Client: The target is a UspA family nucleotide-binding universal stress protein from Alphaproteobacteria.

Target sequence: MYKNILVPVAPDHGAVIGNSMKAARALLAPGGTITVLTVIEAIPSYISQYLPQDQQDRNVAETEAQLAAEFAGQDGVGVLVKVGHAAQTILDVAEEAGHDCVVIASHRPGLQDYFLGSTAARVVRHAQCGVHVLR

Starting nanobody, numbered sequentially: QVQLVESGGGLVQAGGSLRLSCAASGSIFDSYIMGWYRQAPGKQRELVAAITSLGFPVYADSVKGRFTLSRDNAKNTVYLQMNSLKPEDTAVYYCNVNGYGSYWGQGTQVTVSS

Here is the predicted structure of the unmutated complex.
């Protein structure tokens, strides 16, 4: 089906990632790859002045290590951590790396189920590839 | 595609040392995590050591102080210096590169005799 699937996840993804990965594996062609992407929002400058200079880099590194270990037993699953605005970063990564599908949750867990979250809505509207929205 | 070439495994007496190397080639990512996992017979594959995309090393508790991971960015190569080896370090050691995809070497056997 798809050869290069992008699965954006929140940093505190919990059980939601399990459903997204299940859907991605069902859509994945033999020999295809899945990239799990976490987007970390940049620390605003008015806050960063109170933090160690390398704090954002440390946040990225810690998240990378955690995700890599979490998915190490799963063949064909890579991890990627980026800093930026969630929807735009997902769109940029999908285009730059040639992802042919994005599997994205429609909302954050525990919120109103009938509303499409702003990240998912923006990705659906602007993606140049397939988008699979989990509801 | 990323190709991984592992070397440096073998048989060693307890207390001895080995140095593993893994060279990555092919379509190299701009940003990637590279390191070592190991799998003993009947056990699940476990992290040994990895260098994150920003150069921060991470070690399993069982190897801290005995193993040192280093990276030569010019050669896309990581080295695992294993000192004070114990019989429980006996395993197949796998190199891994992780980023936009995940790629594994074929593994190299490390055997530590008592």

Consultant: All structures and binding effects here are computed predictions, and none is an experimental measurement.

Client: The first round edits the binder's Ile33 to Phe in CDR1 and Tyr100 to Val in CDR3. Neither has known contacts, since the starting design cannot be placed reliably. Say whether the pair raises binding.

Consultant: It does, in the prediction, and this becomes the working design. Phe33 lies against the target's helix at Glu64, Ala65 and Ala68, while Val100 meets target Ala97. Small alanines plausibly leave room for nonpolar partners, but neither edit can take sole credit.

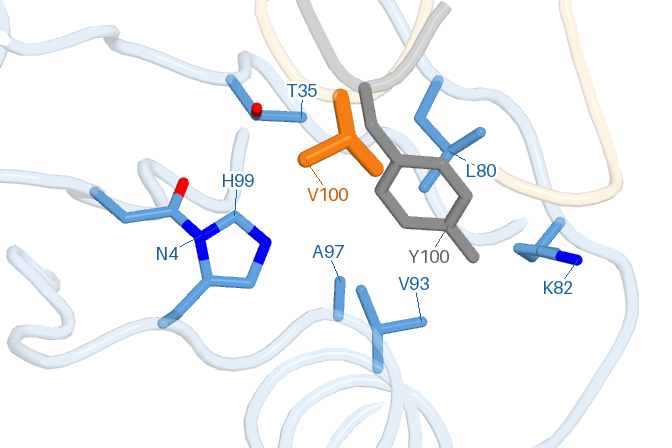
Tyr100 to Val near target Thr35, Leu80 and Ala97, with the old side chain gray, the new one orange and target residues blue. These views use one predicted model apiece and draw its polar contacts as dashes; a bond that most other predictions lack is treated as absent in the text.

Client: Ser31 in CDR1 grazes target Leu80 and Lys82. What does Ser31 to Thr do to binding?

Consultant: Nothing notable; predicted binding holds steady, and Ser31 stays. Threonine brushes the same residues, so its extra methyl apparently finds little to do.

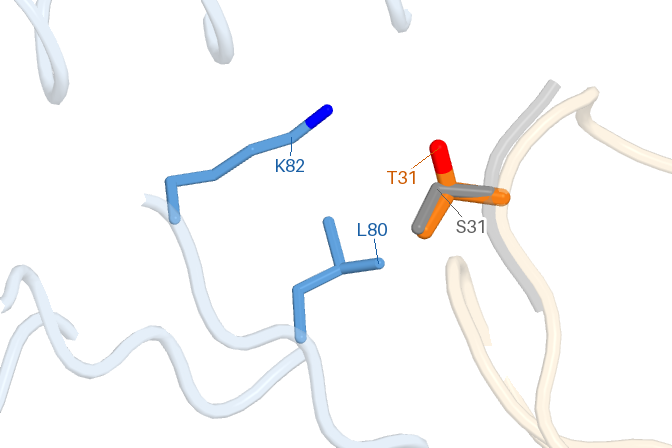
Ser31 to Thr beside target Leu80 and Lys82.

Client: Asn98 in CDR3 rests on target Gly78 and hydrogen-bonds to the backbone of target Val79. After Asn98 to Tyr, is the binder worse than the working design?

Consultant: Yes, it is predicted to bind far worse, with no dependable pose. The large ring probably cannot reproduce the small amide's fit and hydrogen bond against that strand.

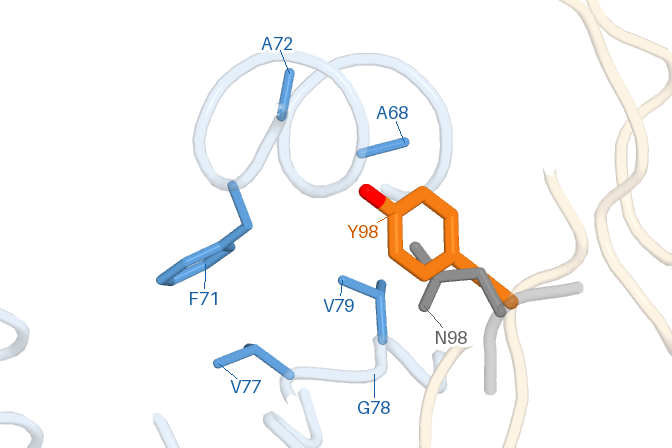
Asn98 to Tyr near target Ala68, Gly78 and Val79.

Client: Phe33 covers target Glu64, Ala65 and Ala68. Assess whether Phe33 to Trp damages binding.

Consultant: It does; modelled binding suffers badly and the placement becomes uncertain. The space against the helix may fit one ring but not tryptophan's two.

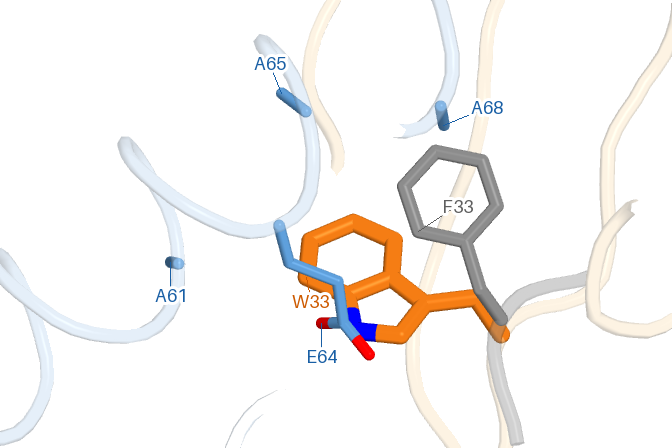
Phe33 to Trp, laid onto the earlier pose, beside target Glu64, Ala65 and Ala68.

Client: Gly99 in CDR3 makes a backbone-to-backbone hydrogen bond with target Val79. Gly99 to Asp: good idea or bad idea for binding?

Consultant: Bad idea; predicted binding drops sharply and no clear pose emerges. Glycine permits close approach and unusual backbone angles, and a side chain could spoil either.

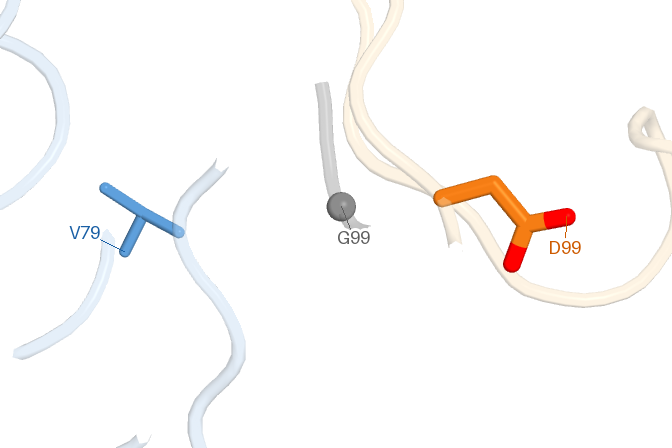
Gly99 to Asp, laid onto the earlier pose, beside target Val79.

Client: Take that same glycine, paired with target Val79. Say whether Gly99 to Asn raises binding.

Consultant: It doesn't; it greatly lowers computed binding, again without a settled pose. Asparagine is neutral, so negative charge alone is unlikely to explain the aspartate result.

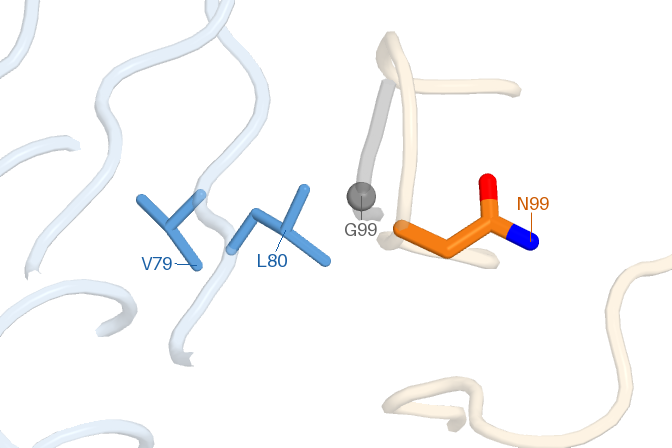
Gly99 to Asn near target Val79 and Leu80.

Client: Val100 sits against target Ala97. What does Val100 to Ala do to binding?

Consultant: It weakens predicted binding and leaves the pose in doubt. Losing two methyl groups probably leaves too little side chain to fill this nonpolar spot.

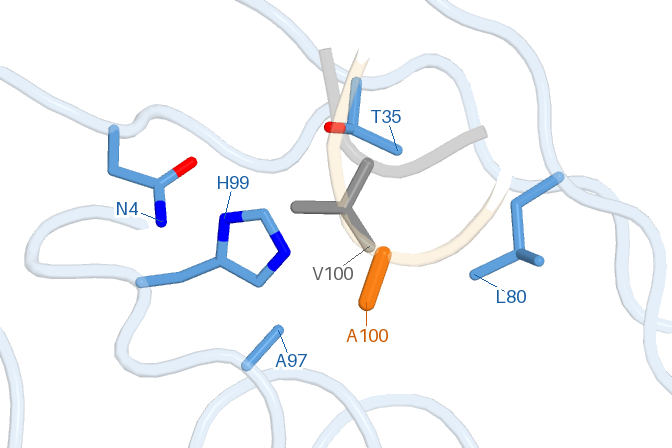
Val100 to Ala near target Leu80 and Ala97.

Client: Back to Gly99 and its backbone bond with target Val79. Is the binder worse after Gly99 to Lys?

Consultant: Yes, it is expected to bind worse, though the drop is smaller than with Asp or Asn. It too lacks a reliable pose. Negative, neutral and positive replacements all lose, suggesting that having no side chain is what matters.

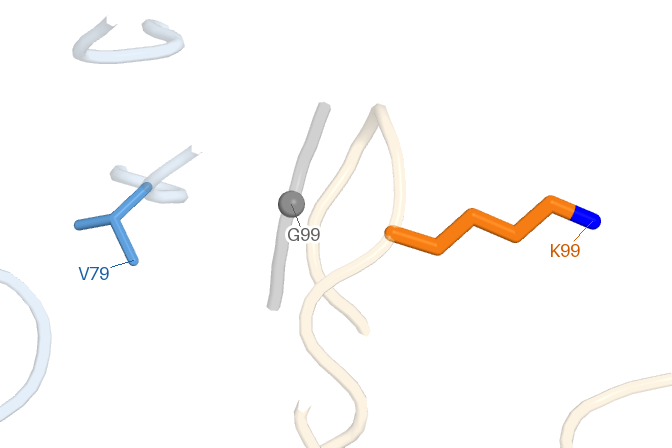
Gly99 to Lys beside target Val79.

Client: Now Val100 again, touching target Ala97. Assess whether Val100 to Pro damages binding.

Consultant: It does; predicted binding suffers severely, with no trustworthy placement. Proline restricts the backbone and lacks an amide hydrogen, which may disrupt the neighboring residues' bonds to the target strand.

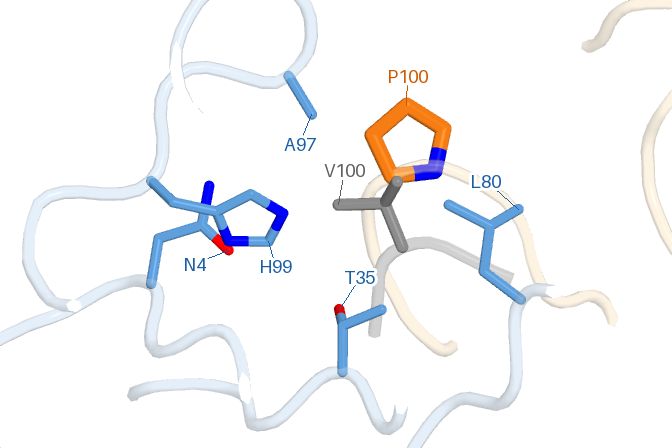
Val100 to Pro, laid onto the earlier pose, near target Thr35, Leu80 and Ala97.

Client: Leu54 in CDR2 contacts target Asp57 and Val60. Leu54 to Lys: good idea or bad idea?

Consultant: Good idea; predicted affinity rises, and Lys54 joins the working design. It still lies against target Asp57 and adds a salt bridge, probably suiting that acid better than leucine can. Binder Phe56 also gains contact with target Arg58. The gain comes despite losing the Val60 contact and a salt bridge between binder Arg45 and target Asp75.

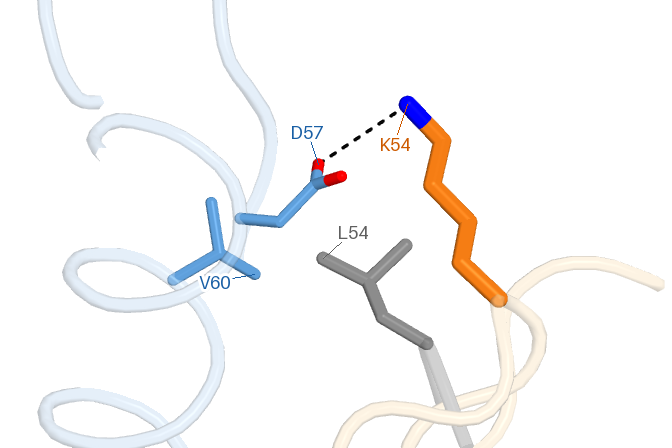
Leu54 to Lys beside target Asp57 and Val60.

Client: Asn98 touches target Gly78 and bonds to the backbone of target Val79. Say whether Asn98 to Leu raises binding.

Consultant: It doesn't; modelled binding falls steeply and the pose is unresolved. Leucine is close in size but has no side-chain hydrogen bonding, which points to the amide's importance.

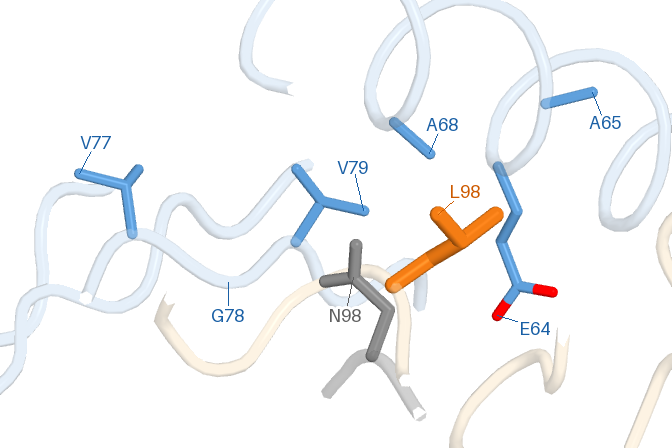
Asn98 to Leu, laid onto the earlier pose, near target Gly78 and Val79.

Client: In CDR2, Phe56 lies on target Asp57, Arg58 and Ala61, and Val58 on target Ala65. What do Phe56 to Leu and Val58 to Ile together do to binding?

Consultant: They weaken predicted binding, so both are dropped. Leu56 keeps target Arg58 and Ala61 but loses Asp57, and Ile58 still meets target Ala65. Binder Phe29 also loses contact with target Ala97. Reduced coverage of the helix may contribute, but the two edits cannot be separated.

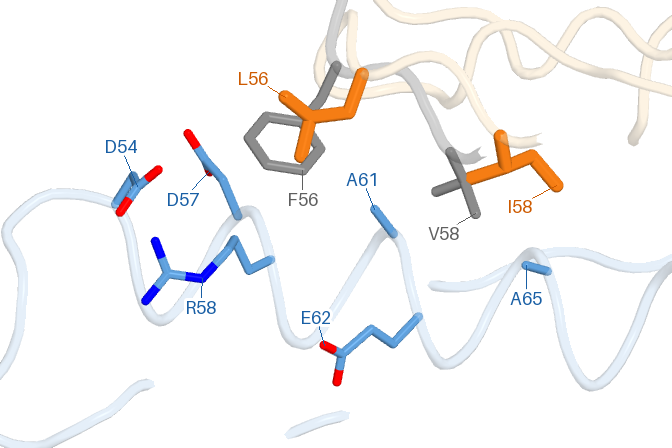
Phe56 to Leu and Val58 to Ile near target Asp57, Arg58, Ala61 and Ala65.

Client: With Lys54 in place, Asn98 still contacts target Gly78 and the Val79 backbone. Is the binder worse after Asn98 to Tyr now?

Consultant: Yes, far worse in the prediction, and again it cannot be placed with confidence. The CDR2 salt bridge apparently cannot make up for losing this amide.

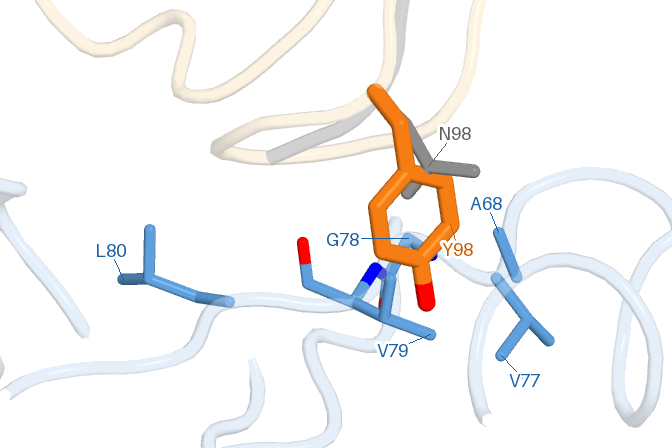
Asn98 to Tyr, laid onto the earlier pose, near target Gly78, Val79 and Leu80.

Client: Gly101 in CDR3 hydrogen-bonds through its backbone to target Thr35. Assess whether Gly101 to Arg damages binding.

Consultant: It doesn't; computed binding improves, and Arg101 enters the working design. The arginine only skims target Gly78, but the binder's framework gains contacts. Arg45 regains its salt bridge with target Asp75 and bonds to the backbone of target Ala72, while Leu47 meets target Ala69. The benefit may be indirect, through a shift in how the binder sits.

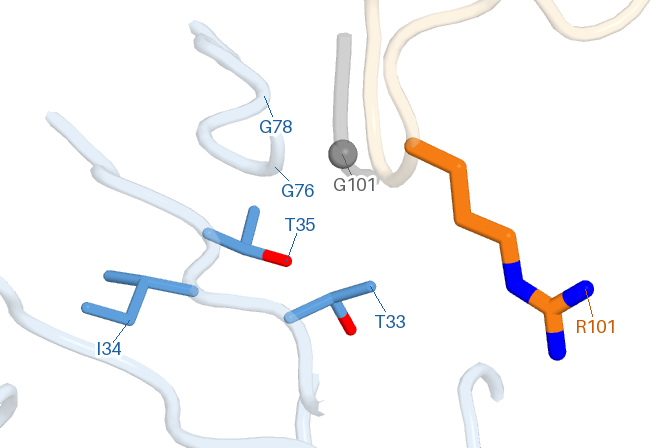
Gly101 to Arg near target Thr33, Thr35 and Gly78.

Client: Pro57 in CDR2 has no lasting contact with the target. Pro57 to Ile: good idea or bad idea?

Consultant: Good idea; predicted affinity rises, and the edit is kept. Ile57 makes no lasting contact either, so contacts do not explain the gain.

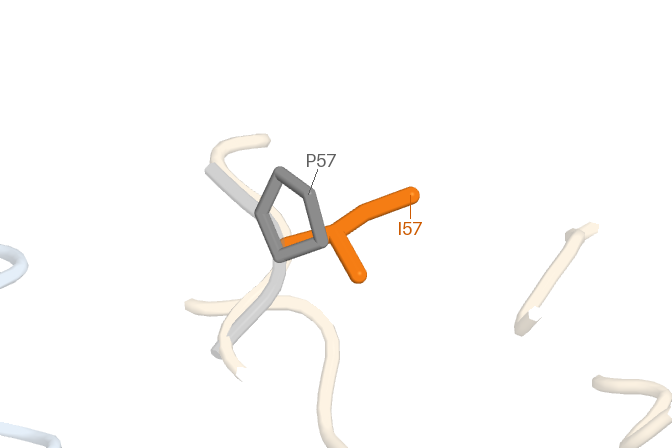
Pro57 to Ile, with no target residue close enough to be drawn.

Client: Which design is best overall?

Consultant: This one, carrying Phe33, Lys54, Ile57, Val100 and Arg101. It is predicted to bind far better than the start, with a confidently modelled interface.

Final sequence: QVQLVESGGGLVQAGGSLRLSCAASGSIFDSYFMGWYRQAPGKQRELVAAITSKGFIVYADSVKGRFTLSRDNAKNTVYLQMNSLKPEDTAVYYCNVNGVRSYWGQGTQVTVSS

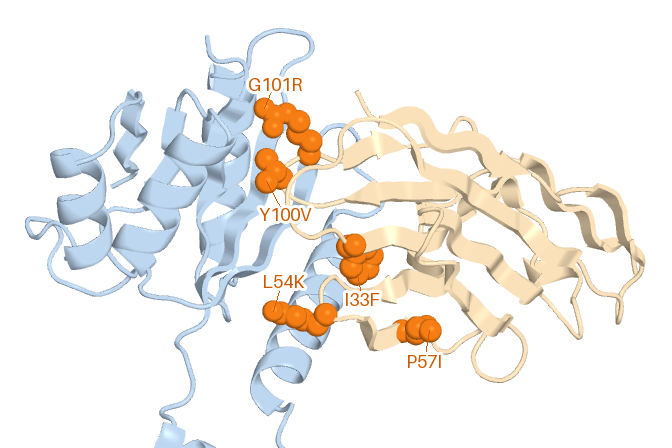
The whole final complex, with the target pale blue, the binder pale orange and side chains that differ from the start as orange spheres.

Client: What does this target want from a binder?

Consultant: The predictions favor covering its alanine-rich helix while hydrogen-bonding to the nearby strands. Along the helix, binder Phe33, Phe56 and Val58 supply nonpolar packing, Thr52 meets target Ala61, and Ser53 hydrogen-bonds to target Glu64. The framework's Tyr37 and Leu47 cover target Ala72 and Ala69. Positive side chains at binder positions 54 and 45 pair with target Asp57 and Asp75.

At the strands, the favored binder residues are a small amide at 98 and glycine at 99, both bonding to the backbone of target Val79. Binder position 100 suits valine, which finally contacts target Leu80 and Ala97 and bonds through its backbone to target Thr35. Arg101 and Ile57 are favored too, probably indirectly.

In the binder, the predictions argue against Trp at 33, Tyr or Leu at 98, Asp, Asn or Lys at 99, Ala or Pro at 100, and the combination of Leu56 with Ile58.